The target is a bacterial nucleotidyltransferase. The site considered here spans several helices, some strand residues and neighbouring loops, and it mixes nonpolar side chains with polar and charged ones. The binder is a 79-residue minibinder built on two helices.

Target sequence: MKTDKSINQFGLRESDLAYIVKTLSRFDTIDKAIIFGSRAKGTYRNGSDVDIAIKGTIDLKTIAKLSYLLNQESFMPYKFDIVNYSKTQHGDLKEHIDRVGILIYDKNILQSA

Starting binder sequence: NPPGVLSEDQRMAKYRRIQIFDEWKELRDELLDARAKVEQGEDAEENEILIKILAFALPRKAKTLRRVAAKEAELAARQ

Structure prediction before any mutation:
């Protein structure tokens, strides 16, 4: 595990990003995951949420379980806000995700590795 | 931005707050529905599991809502 020198563009430890991706891969119904918000824009501060949009066949149970795994079970120091992209109702929020979001997980790519 | 126009950060915080509140309401409604189904004997085992998941998720969504609302207020105070 690397020290503070391994902080990525999102302000996350690289090992924590790997853990997030591994956790996402446990859900067959999640096709893609995208970091958005301040951590994608590079404007985050200490304590900023980690905003993650997920794409796929996503139900409330998936959102609730993923949030639990990342926020409670993982012991990571971040606060995660999980958003179902296809149920995002406000065009400005969708446009933001599309414009500034950074793909961190794609089932078809990572499953083949 | 011109007077009376929200900045991008302000719009983002506003829409995140609204969406998070809608998600909280949806989780609450699903929890109530699952509880009703257990009382009626409808798919009780599945709905008992769902109740546990949703009852954990609701307070966490409420905490997220408070954080985003606080950020929204902070951004408004800067304007």
């Amino acid at each position: 595990m690397k020290t503070d020198k391994s902080i990525n563009q999102f302000g996350l430890r690289e090992s924590d990003l790997a853990y997030i991706v591994k956790t996402l891969s446990r859900f067959d119904t999640i096709d893609k995951a995208i970091i958005f918000g301040s951590r994608a824009k590079g404007t985050y501060r200490n304590g900023s949420d980690v905003d993650i949009a997920i794409k796929g066949t996503i139900d409330l149970k998936t959102i609730a379980k993923l949030s639990y795994l990342l926020n409670q079970e993982s012991f990571m120091p971040y606060k995660f806000d999980i958003v179902n992209y296809s149920k995002t109702q406000h065009g400005d929020l969708k446009e933001h995700i599309d414009r500034v979001g950074i793909l961190i997980y794609d089932k078809n790519i990572l499953q083949s590795a | 931005n011109p007077p009376g126009v929200l900045s991008e950060d302000q719009r983002m915080a506003k829409y995140r707050r609204i969406q998070i509140f809608d998600e909280w309401k949806e989780l609450r409604d699903e929890l109530l529905d699952a509880r009703a189904k257990v009382e009626q004997g409808e798919d009780a085992e599945e709905n008992e599991i769902l109740i546990k998941i949703l009852a954990f998720a609701l307070p966490r969504k409420a905490k997220t809502l408070r954080r985003v609302a606080a950020k929204e207020a902070e951004l408004a105070a800067r304007q």

All structures and changes in binding described here come from computation, not from measurement. Each candidate adds mutations to the incumbent, the best design so far, and is compared with it. Mutations always refer to the binder. The starting design cannot be placed on the target with confidence, so it has no reliable contacts to reason from.

The first candidate, p.Tyr15Leu/p.Phe56Lys, ranks about level with the starting design. It replaces an aromatic ring on each helix, with a branched hydrocarbon on the first and a flexible, positively charged chain on the second. The binder's placement stays uncertain, and neither mutation is kept.

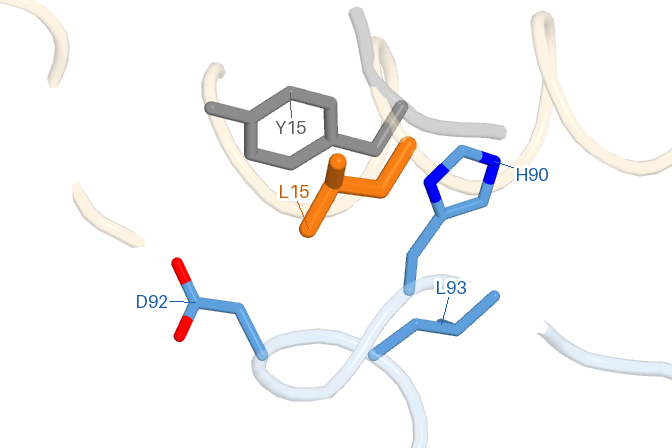
Binder mutation p.Tyr15Leu is shown with the old side chain in gray, the new one in orange, and target His90, Asp92 and Leu93 in blue. Throughout, dashed lines are the polar contacts of just the one model drawn; some don't hold up in repeat predictions, and the text doesn't count them.

With p.Glu26Gln/p.Phe56Lys, computed binding is essentially unchanged. This time the lysine comes with the loss of a negative charge on the first helix. The binder becomes more positive without settling on the target, and the incumbent stays.

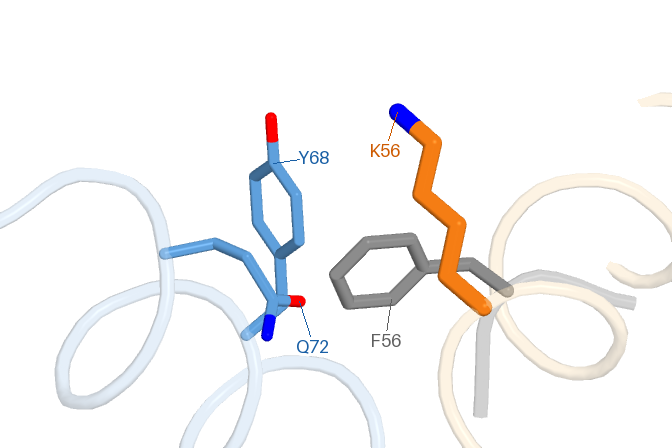
Binder mutation p.Phe56Lys is shown with target Tyr68 and Gln72.

The candidate p.Leu50Ala/p.Arg67Lys/p.Arg78Lys ranks lower. It trims a hydrophobic side chain on the second helix and exchanges arginines for lysines, which keep the charge but offer fewer hydrogen-bond donors. There are no dependable contacts to explain the decline.

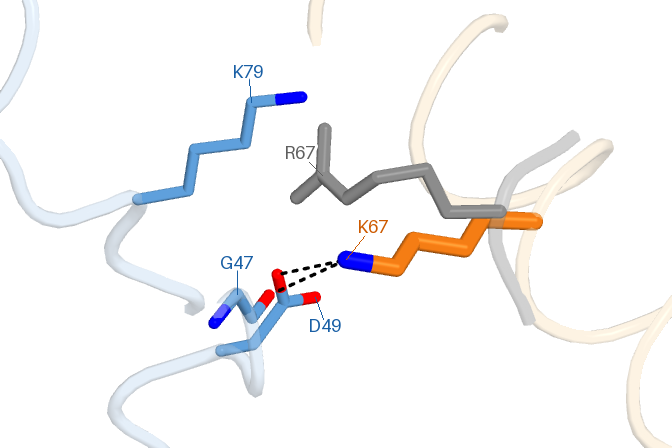
Binder mutation p.Arg67Lys appears with target Gly47, Asp49 and Lys79.

Predicted binding is weaker for p.Glu8Met/p.Asp9Leu/p.Phe56Leu. Neighbouring acidic residues on the first helix become hydrophobic, and binder position 56 loses its ring. The model still finds no clear way to dock the binder, so the cause remains open.

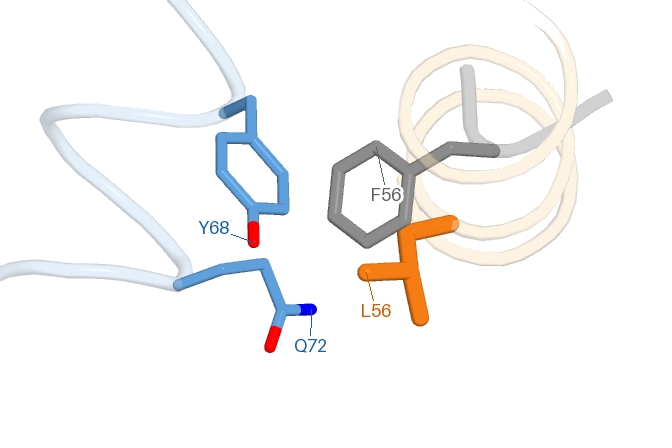
Binder mutation p.Phe56Leu is drawn with target Tyr68 and Gln72.

The pair p.Gln19Val/p.Phe56Trp leaves the ranking much as it was. Valine removes a polar amide from the first helix, while tryptophan enlarges an aromatic surface on the second. Together they produce no well-defined interface, and the starting design remains the incumbent.

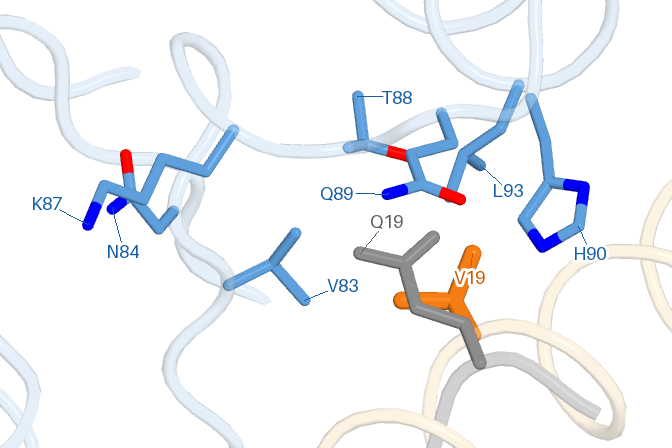
Binder mutation p.Gln19Val is shown with target residues including Val83, Thr88 and His90.

Computed binding goes down with p.Phe56Lys/p.Arg67Glu. The same lysine has already appeared in candidates that tied, so suspicion falls on the charge reversal at binder position 67. This is an inference from the rankings alone, since the binder's placement is still unresolved.

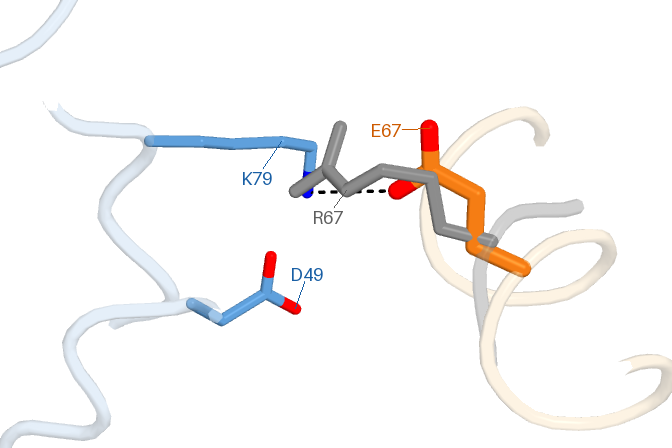
Binder mutation p.Arg67Glu appears with target Asp49 and Lys79.

For p.Tyr15Asn/p.Phe56Gln, predicted binding holds about steady. Both aromatic side chains become smaller, polar amides, and neither change is kept. Ties among designs with no settled interface say little about whether a residue would matter in a well-formed complex.

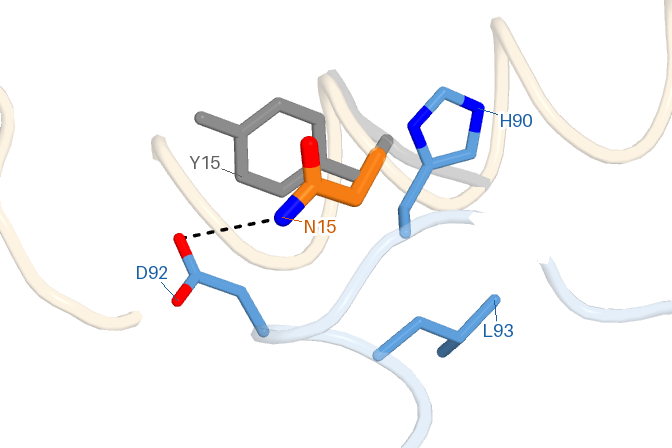
Binder mutation p.Tyr15Asn is drawn with target His90, Asp92 and Leu93.

The candidate p.Glu26Leu/p.Thr64Ile ranks about the same as the incumbent. It trades a charged or polar side chain for a hydrophobic one on each helix. Nonpolar surface generally helps when it can be buried against a partner, and no reliable arrangement of that kind emerges here.

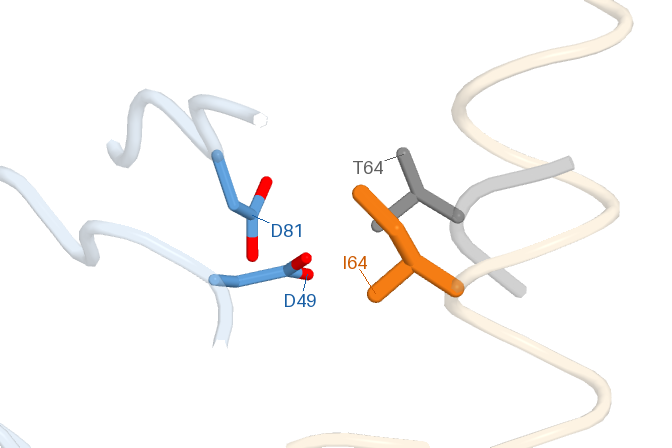
Binder mutation p.Thr64Ile is shown with target Asp49 and Asp81.

With p.Ala57Glu/p.Lys61Tyr, computed binding goes up sharply, and this candidate becomes the incumbent. The binder now takes a defined position on the target. Its Glu57 lies against target Ala64, Ser67 and Tyr68, forming hydrogen bonds to Ser67 and to the backbone of Tyr68. Alanine has neither the reach nor the side-chain oxygens for such bonds, so glutamate plausibly fixes the binder's second helix against this target helix.

Binder Tyr61 only grazes target Leu60 and Ile63, although removing a lysine's charge beside those nonpolar residues could also help. The contacts point toward Glu57, but the mutations arrive together and the gain belongs to the pair. Both are carried forward.

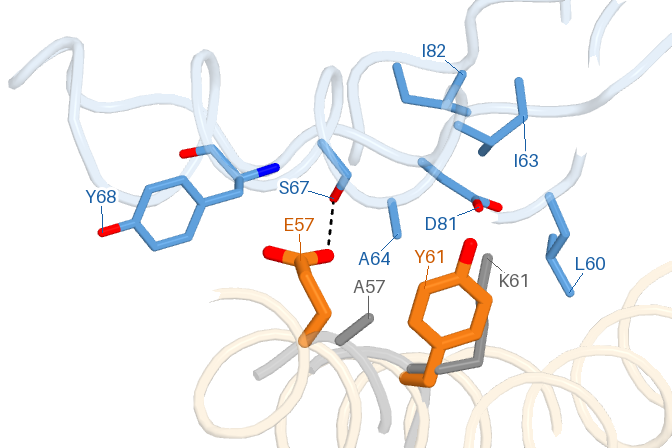
Binder mutations p.Ala57Glu/p.Lys61Tyr are shown with target residues including Leu60, Ile63, Ala64, Ser67 and Tyr68.

The candidate p.Ile53Phe/p.Arg67Glu ranks far below the new incumbent. Before the change, binder Ile53 nestles against target Ala64, Lys65 and Tyr68. Binder Arg67 forms a salt bridge with target Asp49 and rests against target Lys79, despite their shared positive charge. Afterwards the binder has no dependable placement. Phenylalanine may be too bulky for the isoleucine's space, and glutamate would be expected to repel Asp49, so either could contribute.

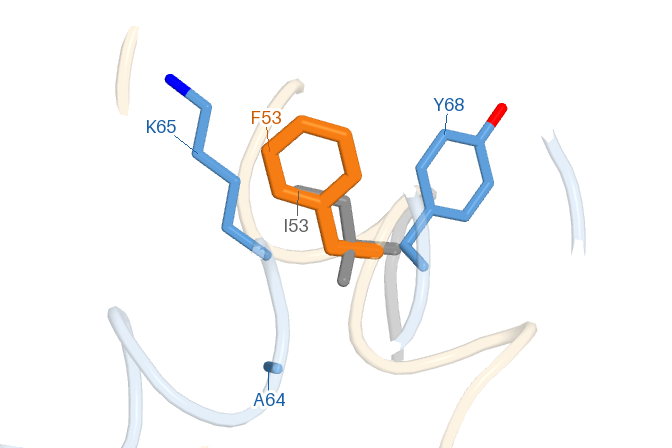
Binder mutation p.Ile53Phe appears with target Ala64, Lys65 and Tyr68.

Predicted binding is much weaker with p.Asp9Tyr/p.Tyr15Asn/p.Glu57Ser. In the incumbent, binder Asp9 makes a salt bridge with target Lys41, binder Tyr15 leans on target His90 and Asp92, and binder Glu57 hydrogen-bonds to the target helix. The mutations remove the charge at 9, the ring at 15 and both reach and charge at 57, and the defined interface disappears. Serine can form hydrogen bonds but may be too short to stand in for glutamate, though its share of the loss cannot be separated.

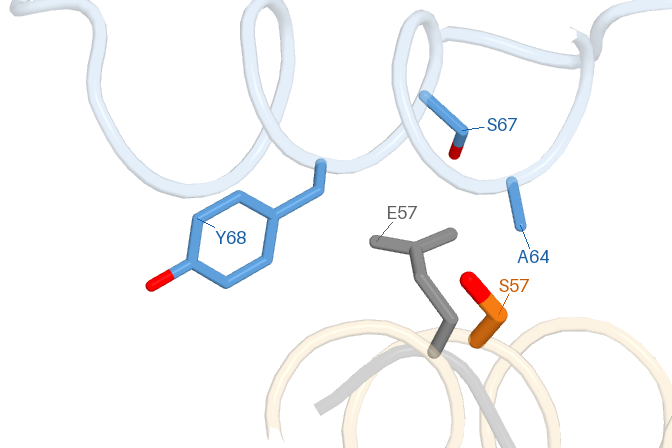
Binder mutation p.Glu57Ser is drawn with target Ala64, Ser67 and Tyr68.

The combination p.Glu26Gln/p.Thr64His/p.Arg78Gln ranks higher and becomes the incumbent. Binder Thr64 only brushes target Asp49 and Asp81, whereas the longer histidine hydrogen-bonds to Asp49 and sits against Asp81. A ring able to donate hydrogen bonds seems well suited to this acidic patch.

Binder Arg78 lies near the like-charged target Arg45, and the glutamine that replaces it makes no lasting contact, which may relieve a repulsion. Binder position 26 touches target Leu60 as either glutamate or glutamine. Elsewhere, binder Glu8 comes close to target Glu95, a possible electrostatic cost. All three mutations are carried forward, with their separate contributions unknown.

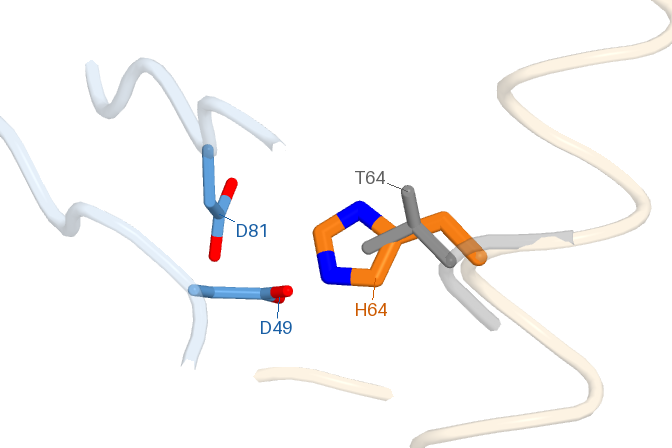
Binder mutation p.Thr64His is shown with target Asp49 and Asp81.

Computed binding falls steeply with p.Trp24Phe/p.Ile53Phe. Binder position 24 has no persistent contact with the target in either form. Phe53, however, leaves the isoleucine's place against target Ala64, Lys65 and Tyr68 and meets target Lys61 instead.

The disturbance spreads: binder Leu27 loses target Ala64, binder Phe56 loses target Gln72, and binder Glu57 loses its hydrogen bond to target Ser67. New contacts from binder Arg60 to target Tyr68 and from binder His64 to target Asp81 evidently do not compensate. A likely reading is that the large ring pushes the helices out of alignment.

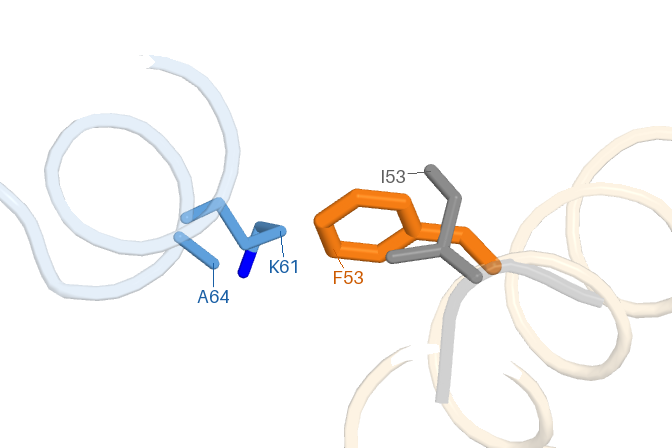
Binder mutation p.Ile53Phe is shown with target Lys61 and Ala64, with the old binder laid onto the new pose.

The candidate p.Ile53Phe/p.Phe56Lys ranks far lower. Here binder Phe53 stays against target Ala64 and Lys65 but loses Tyr68. Binder Phe56, which lies against target Tyr68 and Gln72, gives way to a lysine with no stable partner, so target Tyr68 is deprived of both hydrophobic neighbours. Binder Leu27 again parts from target Ala64, and binder Glu57 from target Ser67. The lysine that seemed harmless in undocked designs now removes packing, although its cost cannot be told apart from that of Phe53.

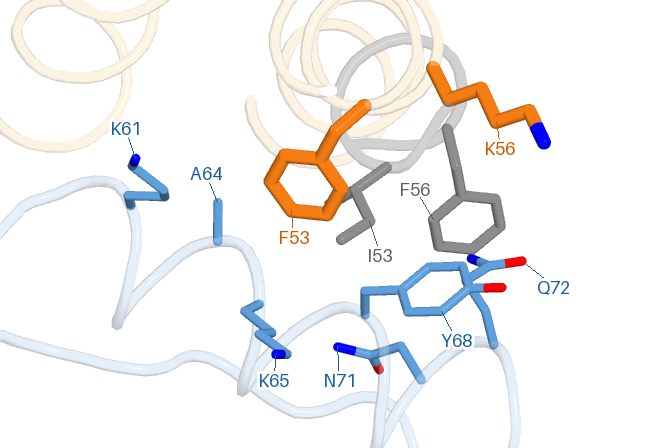
Binder mutations p.Ile53Phe/p.Phe56Lys appear with target residues including Ala64, Lys65, Tyr68 and Gln72.

For p.Arg17Lys/p.Trp24Phe/p.Ile53Phe, predicted binding is far weaker. Binder positions 17 and 24 do not engage the target consistently, before or after. Phe53 touches target Lys61 and Ala64, giving up Lys65 and Tyr68. Binder Arg16 and His64 gain contacts with target Asp81, and binder Arg60 with target Tyr68, yet the earlier losses at binder Leu27, Phe56 and Glu57 recur. That repetition suggests a common cause at position 53.

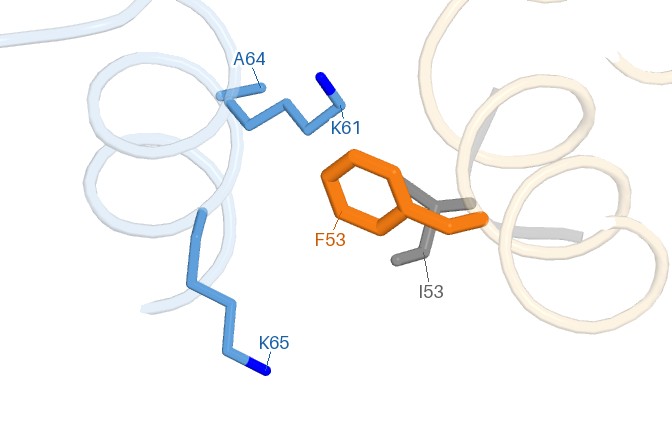
Binder mutation p.Ile53Phe is drawn with target Lys61, Ala64 and Lys65, with the old binder superimposed on the new pose.

The pair p.Arg17Lys/p.Trp24Phe ranks about level with the incumbent, which stays in place. Neither position makes a regular contact with the target in either design. Elsewhere, the backbone of binder Phe56 gains a hydrogen bond to target Gln72, while binder Met12 loses target Leu93 and binder Tyr15 loses target Asp92.

This tie serves as a control, because the previous candidate differs only by p.Ile53Phe. In this background, the large predicted loss can therefore be assigned to that mutation. Isoleucine and phenylalanine are both hydrophobic, so size and shape probably make the difference.

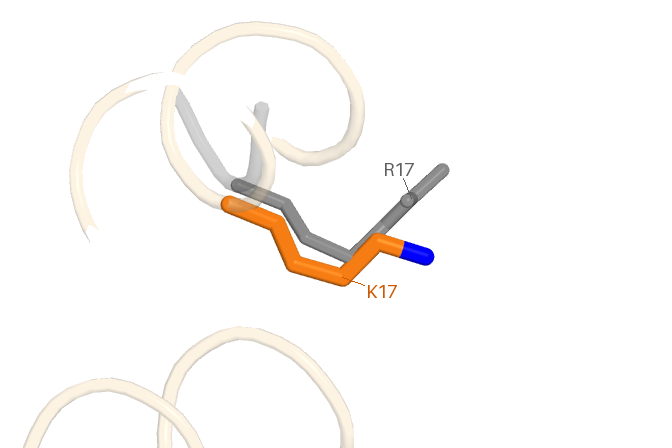
Binder mutation p.Arg17Lys is shown with no target residue close enough to be drawn.

With p.Glu8Asp/p.Arg16Met/p.Arg60Glu, computed binding goes down a long way. In the incumbent, binder Arg16 forms a salt bridge with target Asp81, hydrogen-bonds to the backbone of target Ile82 and rests on target Val83. Methionine cannot reproduce those polar interactions and touches target Phe36 instead. Binder Arg60 lies against target Asn71, whereas Glu60 only skims target Gln72.

Binder Asp8 looks locally favorable: it keeps the salt bridge to target Arg99, adds one to target Lys41 and no longer sits near target Glu95. But the whole binder shifts. Its Ile18, Gln19 and Arg67 gain contacts with target His90, Thr88 and Asp81, respectively, while its Met12, Leu27 and Ile53 lose theirs with target Leu93, Ala64 and Lys65. Losing Arg16 as an anchor is a plausible explanation, but no candidate isolates it.

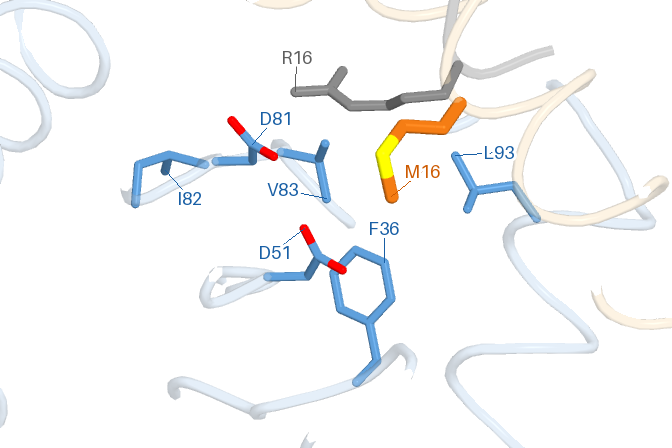
Binder mutation p.Arg16Met appears with target residues including Phe36, Asp81, Ile82 and Val83.

The best design overall carries p.Glu26Gln/p.Ala57Glu/p.Lys61Tyr/p.Thr64His/p.Arg78Gln. It ranks far higher than the starting design, and its interface is predicted with confidence.

Final binder sequence: NPPGVLSEDQRMAKYRRIQIFDEWKQLRDELLDARAKVEQGEDAEENEILIKILAFELPRYAKHLRRVAAKEAELAAQQ

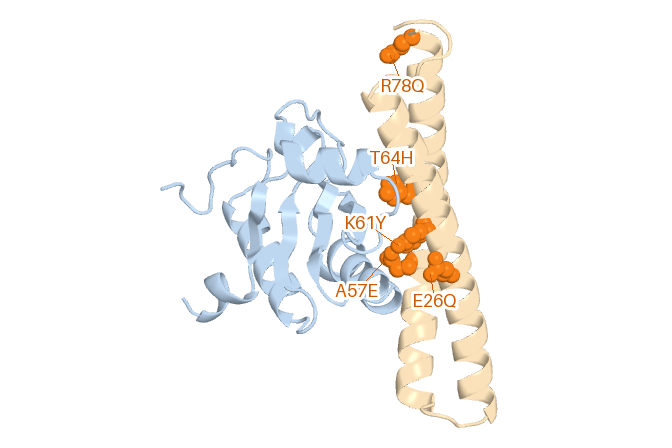
The whole final complex is shown with the target in pale blue, the binder in pale orange and the side chains that differ from the start as orange spheres.

The predictions favor a binder that fits closely along the target helix bearing Ala64, Ser67 and Tyr68. On the binder's second helix, that means a compact, branched hydrophobic residue at 53, where isoleucine over phenylalanine is the best-isolated preference. It also means a glutamate at 57 that reaches target Ser67, together with the Tyr61 that accompanies it. Binder Phe56 adds aromatic packing against target Tyr68, while binder Leu27, Leu50 and Arg60 meet target Leu60, Lys61 and Asn71, respectively.

Around target Asp49 and Asp81, the predictions favor hydrogen-bond donors with enough reach, supplied by binder Arg16, His64 and Arg67. The first helix extends the interface through salt bridges from Glu8 to target Arg99 and from Arg11 to target Asp92, a hydrogen bond from Gln19 to target Thr88, and packing by Met12 and Tyr15 around target Asp92. A neutral residue at binder position 78 avoids a like charge near target Arg45. These preferences rest on modelled contacts and grouped mutations, so they are less certain.

The clearest thing to avoid is a bulky phenylalanine at binder position 53. The predictions also disfavor combinations that shorten Glu57, remove the charge of Arg16, or make position 60 or 67 acidic. New contacts elsewhere are not enough to rescue candidates that loosen the fit around target Ala64.